# Lab notes: a minibinder against the *Sphaerosporella brunnea* proteinase inhibitor propeptide

The target is the proteinase inhibitor propeptide from the fungus *Sphaerosporella brunnea*.

Target sequence: MKFPTLALALLAAAPSALATEKLYIVTFSNETPNSEVVAARDHLARNGCKITHEYTLIKGFAATCPEATMADYQVSAQSNKYKPTVEEDQVVTIWNGGSS

Starting binder: SNNLFKKKGVNKEDFMRDLKEAARRVFESNGLPQLTSEMERLMERYDNLDGEESIRRLIDEFAEKTGLKSIAVKAELLDAMLQVIDYYENQ

Computed backbone of the complex, before any changes:
């Protein structure tokens, strides 16, 4: 009997699609240097977040992130001079990727 | 204190039109174009929308009336409307 070489069920290596993603709003106090805001944004983007909006007058951005990514970021950011405020958006809508 | 309207060339009608357009763009980009007329109607009840605190109050009242719960949309509204104020303050 042949194995369906579907043992390429290595496809089970389709990672990350199982992560719970949520929309977060990340903001900083007005005295925060813009370079710190950019560094935070870029860090999150490199770690699996999608930046959905970048604010101009408010220091911050919105990002869709795996829940674990944001949790790890918040832990590491506790040692930062300029600590972010992170809020989870309360409404996940069709514009957040849209599956019912 | 309507500091914006003390400057030559600042027109309340133009300022209000630009605030409404800022809100419209936020709602459109978030798939909520139906909320634009509700915001415009609420804005007409305010005498002064030329400061951050009045904009925050407007957005909070709007969210309460419409059931908008999205912190992301509220933050986008605030940021966009503050940009309008900033533009007029720096003319």
């Amino acid at each position: 009997m042949k194995f369906p070489t579907l043992a390429l069920a290595l496809l089970a290596a389709a990672p990350s699609a199982l992560a719970t993603e949520k929309l977060y709003i990340v903001t900083f106090s007005n005295e925060t240097p813009n370079s710190e805001v950019v560094a935070a944004r870029d860090h999150l983007a490199r770690n699996g977040c999608k930046i959905t909006h970048e604010y101009t007058l408010i220091k911050g951005f919105a990002a869709t992130c795996p829940e674990a990514t944001m949790a790890d970021y918040q832990v590491s950011a506790q040692s930062n001079k300029y600590k972010p405020t992170v809020e989870e958006d309360q409404v996940v809508t069709i514009w957040n990727g849209g599956s019912s | 204190s309507n500091n914006l309207f003390k400057k030559k060339g600042v027109n309340k009608e133009d300022f209000m039109r630009d605030l409404k357009e800022a809100a419209r763009r936020v709602f459109e980009s978030n798939g909520l174009p139906q909320l634009t007329s509700e915001m415009e109607r609420l804005m007409e009840r305010y005498d002064n929308l030329d400061g951050e605190e009045s904009i925050r109050r407007l957005i909070d009242e709007f969210a309460e009336k419409t059931g908008l719960k999205s912190i992301a949309v509220k933050a986008e509204l605030l940021d966009a409307m503050l940009q309008v104020i900033d533009y007029y303050e720096n003319q």

Structures and binding effects alike are computed here, and no experiment has yet tested them.

## The loop before helix 5

Step 1 swaps S70→V in the starting design, which is the first reference. Residue 70 sits in the binder loop just ahead of helix 5. The variant is far less likely to bind, by the model. In the reference, S70 hydrogen-bonds to target D89, an acidic residue. Valine has no polar group in its side chain to replace that bond, which probably explains much of the loss, and the model no longer places residue 70 with confidence. The reference stays as it was.

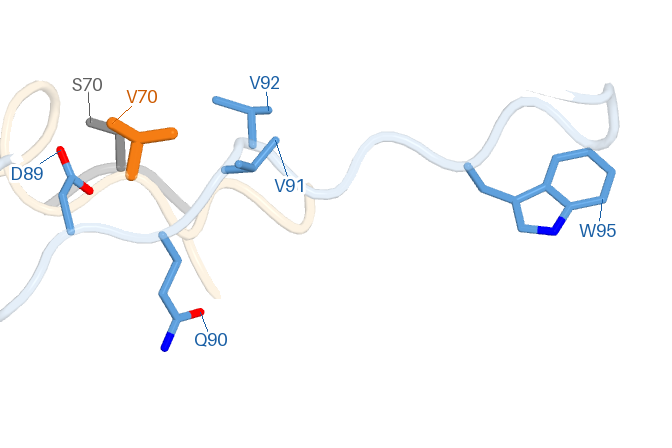
Close-up of S70→V, with the old side chain in gray, the new one in orange and target residues, including D89 and V92, in blue. Dashes in these pictures mark polar contacts in a single prediction; the discussion ignores those that don't recur across predictions.

Step 2 swaps the neighboring loop residue, K69→R. Predicted binding is essentially unchanged. K69 only grazes the target around D89, Q90 and V91, and R69 does little more than touch Q90. Both side chains are long and positively charged, so a small effect is unsurprising at a position with so little contact. The reference is kept.

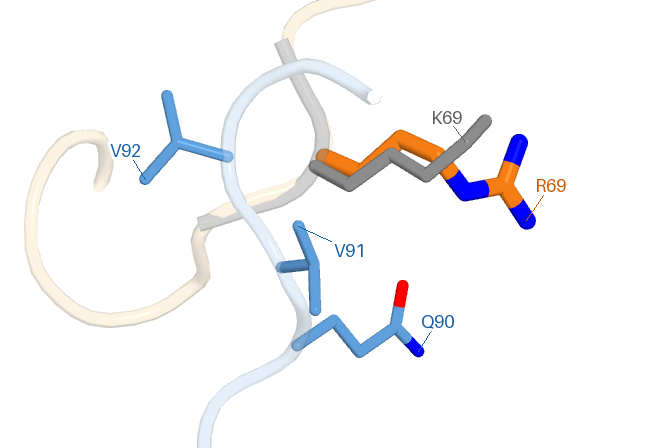
Close-up of K69→R near target Q90, V91 and V92.

## Along helix 5

Step 3 moves onto helix 5 of the binder with E76→F, exchanging an acidic side chain for a large aromatic one. The swap is computed to be strongly unfavorable. E76 rests against target H53 in the reference, whereas F76 has no reliably modeled position. Phenylalanine cannot offer histidine a negative charge, and that is a likely part of the problem. The design goes back to E76.

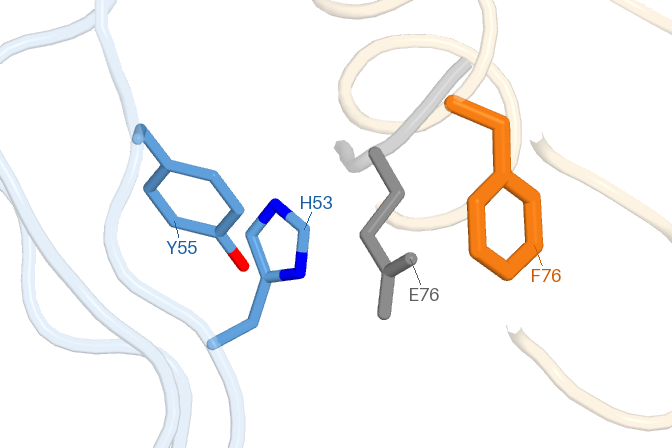
Close-up of E76→F, the variant laid onto the earlier design's pose, with target H53 and Y55.

Step 4 tries E76→D at the same position, which keeps the acid but shortens the side chain. This variant is predicted to bind more weakly than the reference. Again the modeled placement is too uncertain to show a contact with target H53. Since the charge is retained, the shorter reach of aspartate may be what hurts. E76 remains in the reference.

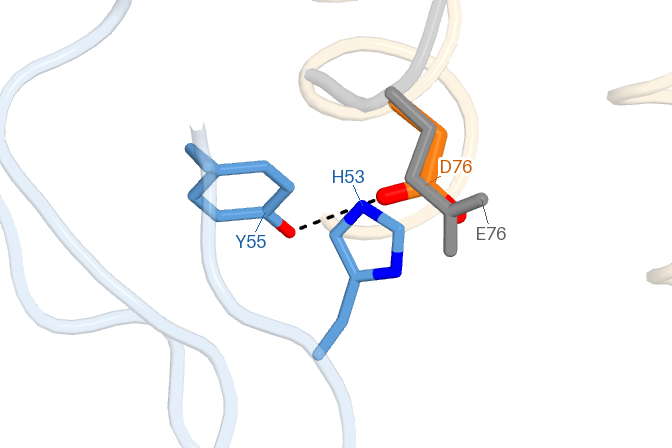
Close-up of E76→D, with target H53 and Y55.

Step 5 swaps D79→L, one helical turn further along. By the model, the variant is far less likely to bind. D79 lies against target Y55, T56 and I58, and its side chain hydrogen-bonds to the backbone of T56, L57 and I58. Leucine is similar in size but nonpolar, so it cannot make those bonds; their loss is the probable cause. No dependable position emerges for L79, and D79 is restored.

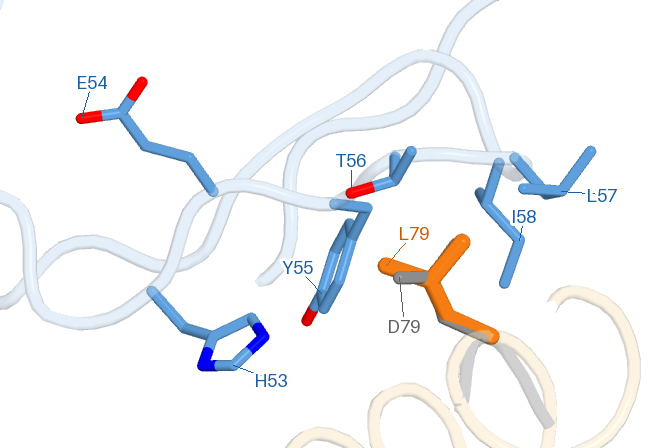
Close-up of D79→L, the variant laid onto the earlier design's pose, with target Y55, T56, L57 and I58.

Step 6 swaps the adjacent helix residue, L78→Y. The change is computed to be unfavorable. L78 packs against target I58, and Y78 does so too, so the direct contact survives. What disappears is a contact nearby, between binder L82 and target L57. Tyrosine is bulkier and more polar than leucine, which may disturb this greasy patch, though the contacts do not settle the point. The reference keeps L78.

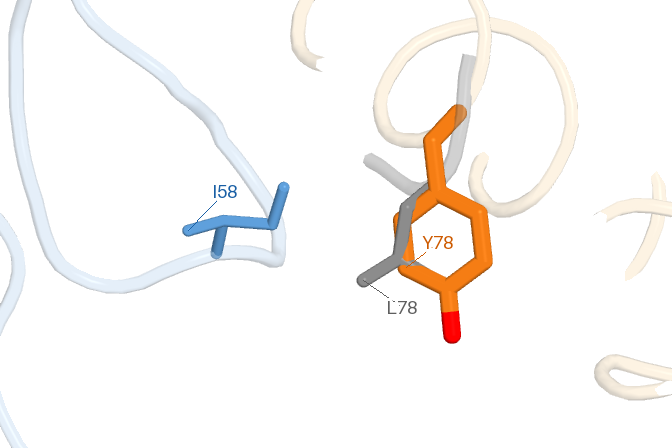
Close-up of L78→Y beside target I58.

Step 7 returns to residue 79 with D79→E, preserving the acid on a longer side chain. Predicted binding is weaker. The reference aspartate bonds to the target backbone at T56, L57 and I58; for E79 the model gives no trustworthy placement, so those bonds cannot be counted on. Charge alone does not appear to be enough, and the extra length is a plausible reason. D79 stays.

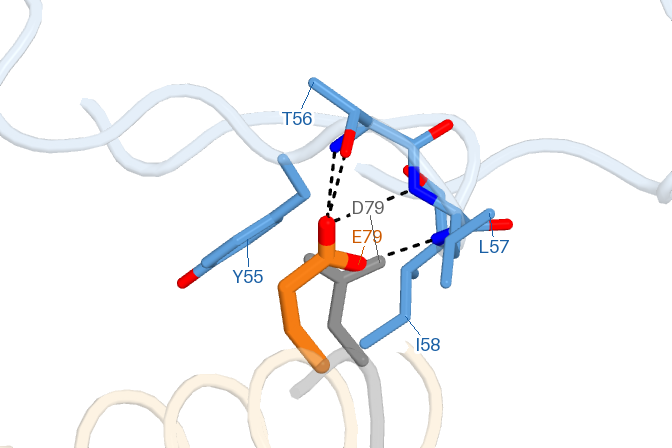
Close-up of D79→E, with target Y55, T56, L57 and I58.

Step 8 swaps A75→P, within the same helix. The variant is less likely to bind, by the model. A75 is a small residue that sits against target Y55, and P75 is not confidently placed there. Proline generally fits poorly inside a helix, so the swap may trouble the binder's own fold as much as its contact with the target. The reference is unchanged.

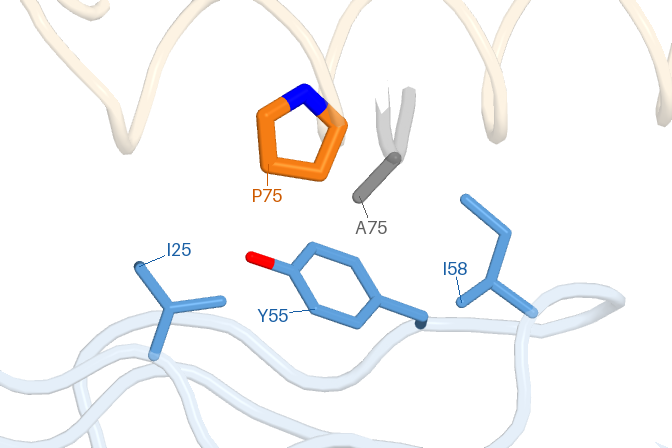
Close-up of A75→P, with target I25, Y55 and I58.

Step 9 swaps Q83→V, further down helix 5, trading a polar side chain for a smaller, nonpolar one. This design is predicted to bind more tightly. Q83 hydrogen-bonds to target T56 and also packs on T56 and L57. V83 gives up the hydrogen bond but keeps the packing. A nonpolar side chain probably suits the neighborhood of L57 better, and the bond seems to have been worth little. The reference now carries V83.

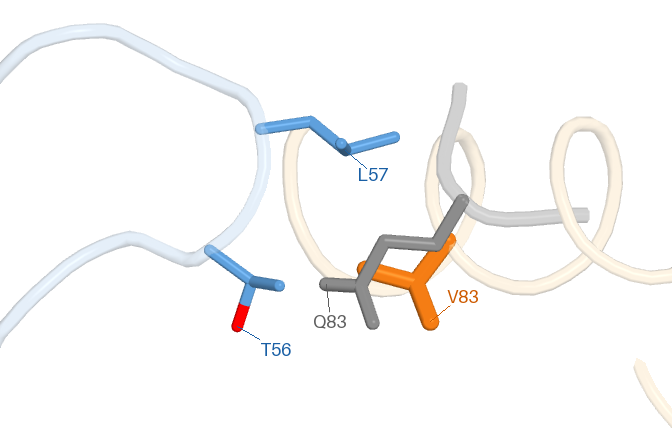
Close-up of Q83→V, with target T56 and L57.

## The loop again

Step 10 swaps G67→Q, in the binder loop that leads toward S70, and makes no clear difference to predicted binding. G67 lies only loosely near target T93, I94 and W95. Q67 finds no lasting partner on the target, and binder L32 loses its packing on target V92. The added polar side chain brings no visible gain, and the contacts do not show why the lost packing costs so little. G67 is retained.

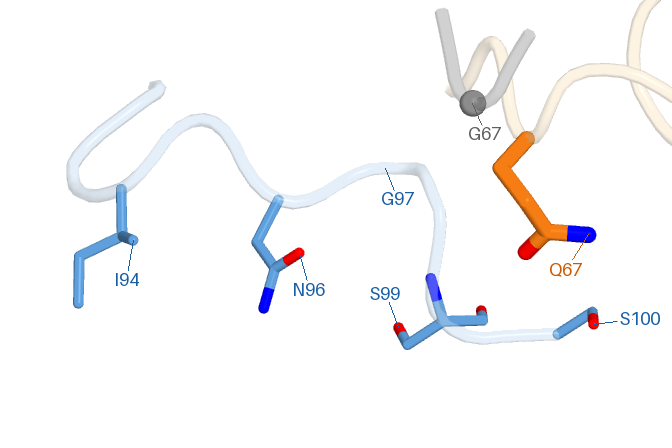
Close-up of G67→Q, with target I94, N96, G97, S99 and S100.

Step 11 swaps S70→A, which removes the serine's hydroxyl group and changes little else. The variant is computed to be strongly unfavorable. In the V83 reference, S70 hydrogen-bonds to target D89 and also touches V92. A70 has no polar side-chain group, and its placement is unreliable. Like valine before it, alanine cannot replace the bond to D89, which strengthens the inference that the hydroxyl matters. S70 stays.

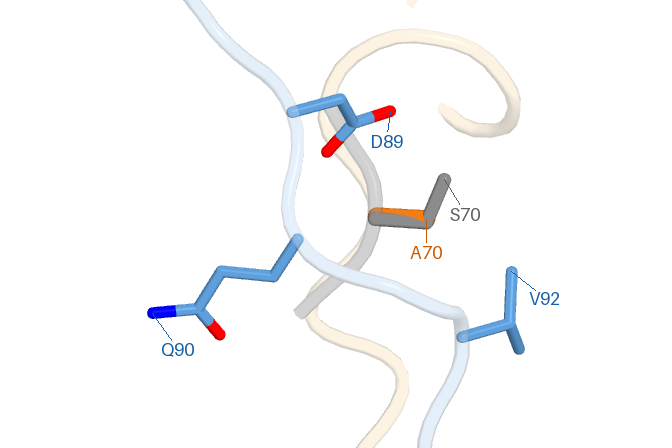
Close-up of S70→A, with target D89, Q90 and V92.

## The first turn of helix 5

Step 12 swaps A72→V, adding bulk near the start of helix 5. By the model, it is far less likely to bind. A72 packs on target L23, I25 and D89, and its backbone hydrogen-bonds to D89. V72 keeps that backbone bond and the packing on L23 and D89, but exchanges I25 for A62. Elsewhere, binder I71 gains packing on D89 while L32 loses V92. The larger side chain probably crowds a tight spot. The reference keeps A72.

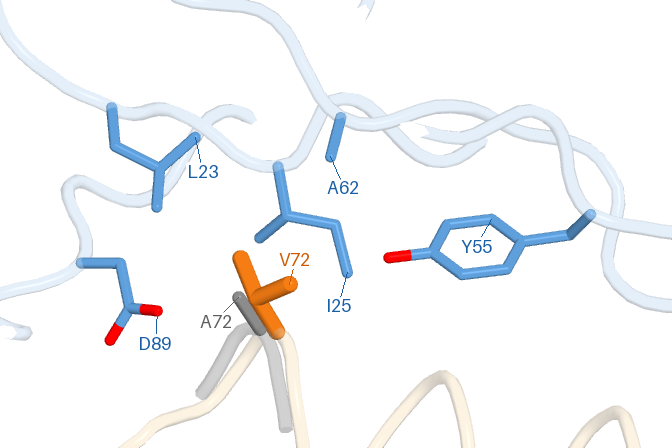
Close-up of A72→V, with target L23, I25, A62 and D89.

Step 13 goes the other way with A72→G, removing the side chain's only carbon. This swap is computed to be favorable. The packing on target L23, I25 and D89 goes, while the backbone hydrogen bond to D89 remains. The lost contacts alone would not predict a gain; the likeliest reading is that this position rewards small size over added packing. The reference now carries G72 and V83.

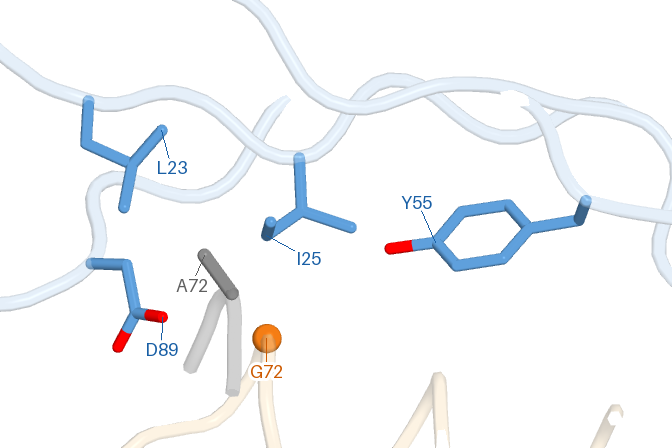
Close-up of A72→G, with target L23, I25 and D89.

Step 14 swaps G72→I, placing a large nonpolar side chain at the same point. The design is predicted to bind much more weakly. I72 packs on target L23, A62 and D89 and retains the backbone bond to D89, and binder I71 also gains packing on D89. Yet the whole binder shifts its pose. Bulk is again the probable fault, since extra contacts do not rescue the variant. G72 stays.

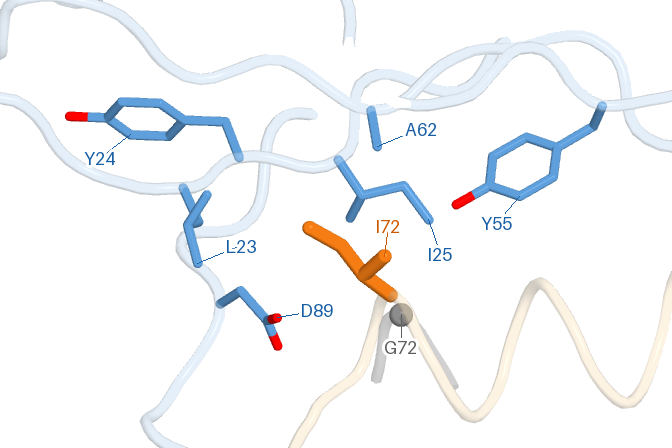
Close-up of G72→I, with target L23, I25, A62 and D89.

## Between the loop and the helix

Step 15 swaps S70→K, putting a long, positively charged side chain in the loop. It is less likely to bind, by the model. The hydrogen bond from S70 to target D89 is gone; K70 instead bonds to the backbone of target Q90. That substitute apparently does not make up for the original, and the greater size of lysine may add to the cost. The reference keeps S70.

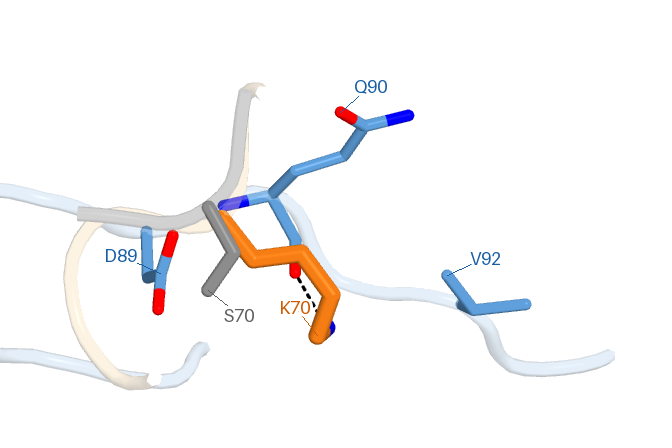
Close-up of S70→K, with target D89, Q90 and V92.

Step 16 swaps A75→V on helix 5, a modest increase in nonpolar bulk. Predicted binding becomes tighter. A75 touches target Y55, whereas V75 reaches both Y55 and I58. Binder L35, on helix 3, also gains packing on target I94. The larger nonpolar surface against Y55 and I58 probably helps. The reference now carries V75, G72 and V83.

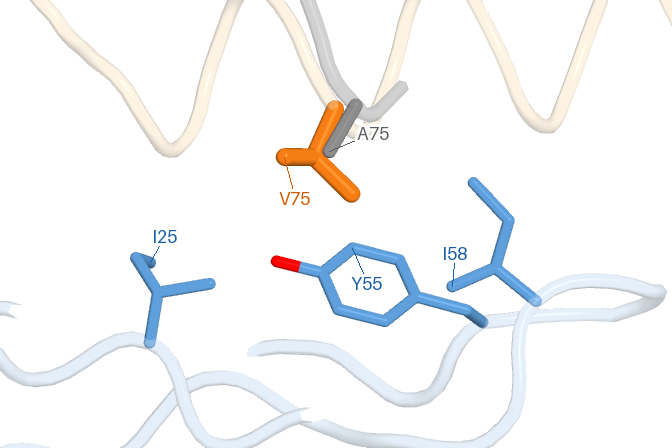
Close-up of A75→V, with target I25, Y55 and I58.

## The binder's N-terminus

Step 17 swaps S1→G at the very start of the binder chain. The model sees no meaningful change in binding. Neither S1 nor G1 has a steady contact with the target, so there is little here for the swap to alter. The reference remains as it was.

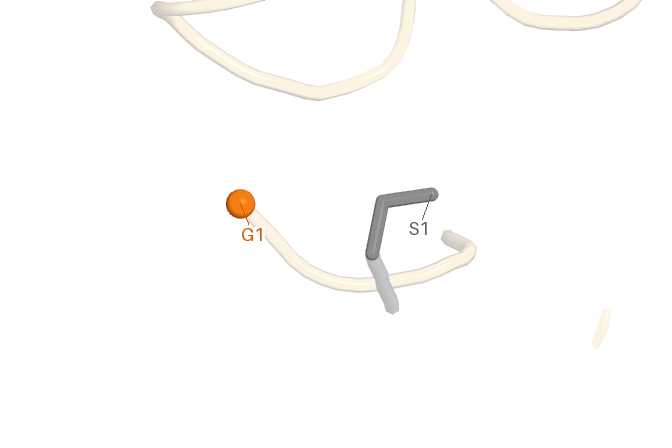
Close-up of S1→G, the old binder laid onto the new pose, with no target residue close enough to be drawn.

The best design is therefore the starting binder with A72→G, A75→V and Q83→V, and it is predicted to bind far more tightly than the start.

Final design: SNNLFKKKGVNKEDFMRDLKEAARRVFESNGLPQLTSEMERLMERYDNLDGEESIRRLIDEFAEKTGLKSIGVKVELLDAMLVVIDYYENQ

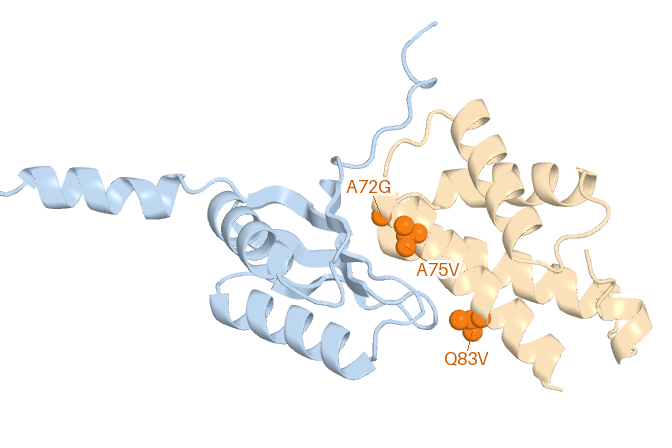
The whole final complex, target in pale blue and binder in pale orange, with the side chains that differ from the start as orange spheres.

## What this target wants from a binder

The predictions favor a helix with a nonpolar face and a few precisely sized polar residues. Against target Y55, T56, L57 and I58, they favor valine at binder positions 75 and 83 and leucine at 78. Proline at 75 and tyrosine at 78 are both disfavored.

Polar positions look exacting. Binder D79 serves the backbone of T56, L57 and I58, and neither leucine nor the longer glutamate replaces it well. E76 suits target H53 better than phenylalanine or the shorter aspartate. In the loop, S70 pairs with target D89; valine, alanine and lysine all weaken predicted binding, so a small hydroxyl side chain seems best.

Position 72 calls for the least bulk. Glycine is favored over alanine, while valine and isoleucine are strongly disfavored even though they touch the target. More contact is not always better.

Binder I71, L82 and D86, along with L32 and L35, also meet the target at some point in these models, but none was swapped, so their own worth remains open. Positions 1, 67 and 69 tolerate the single swap tried at each, and appear to be poor places to look for large gains.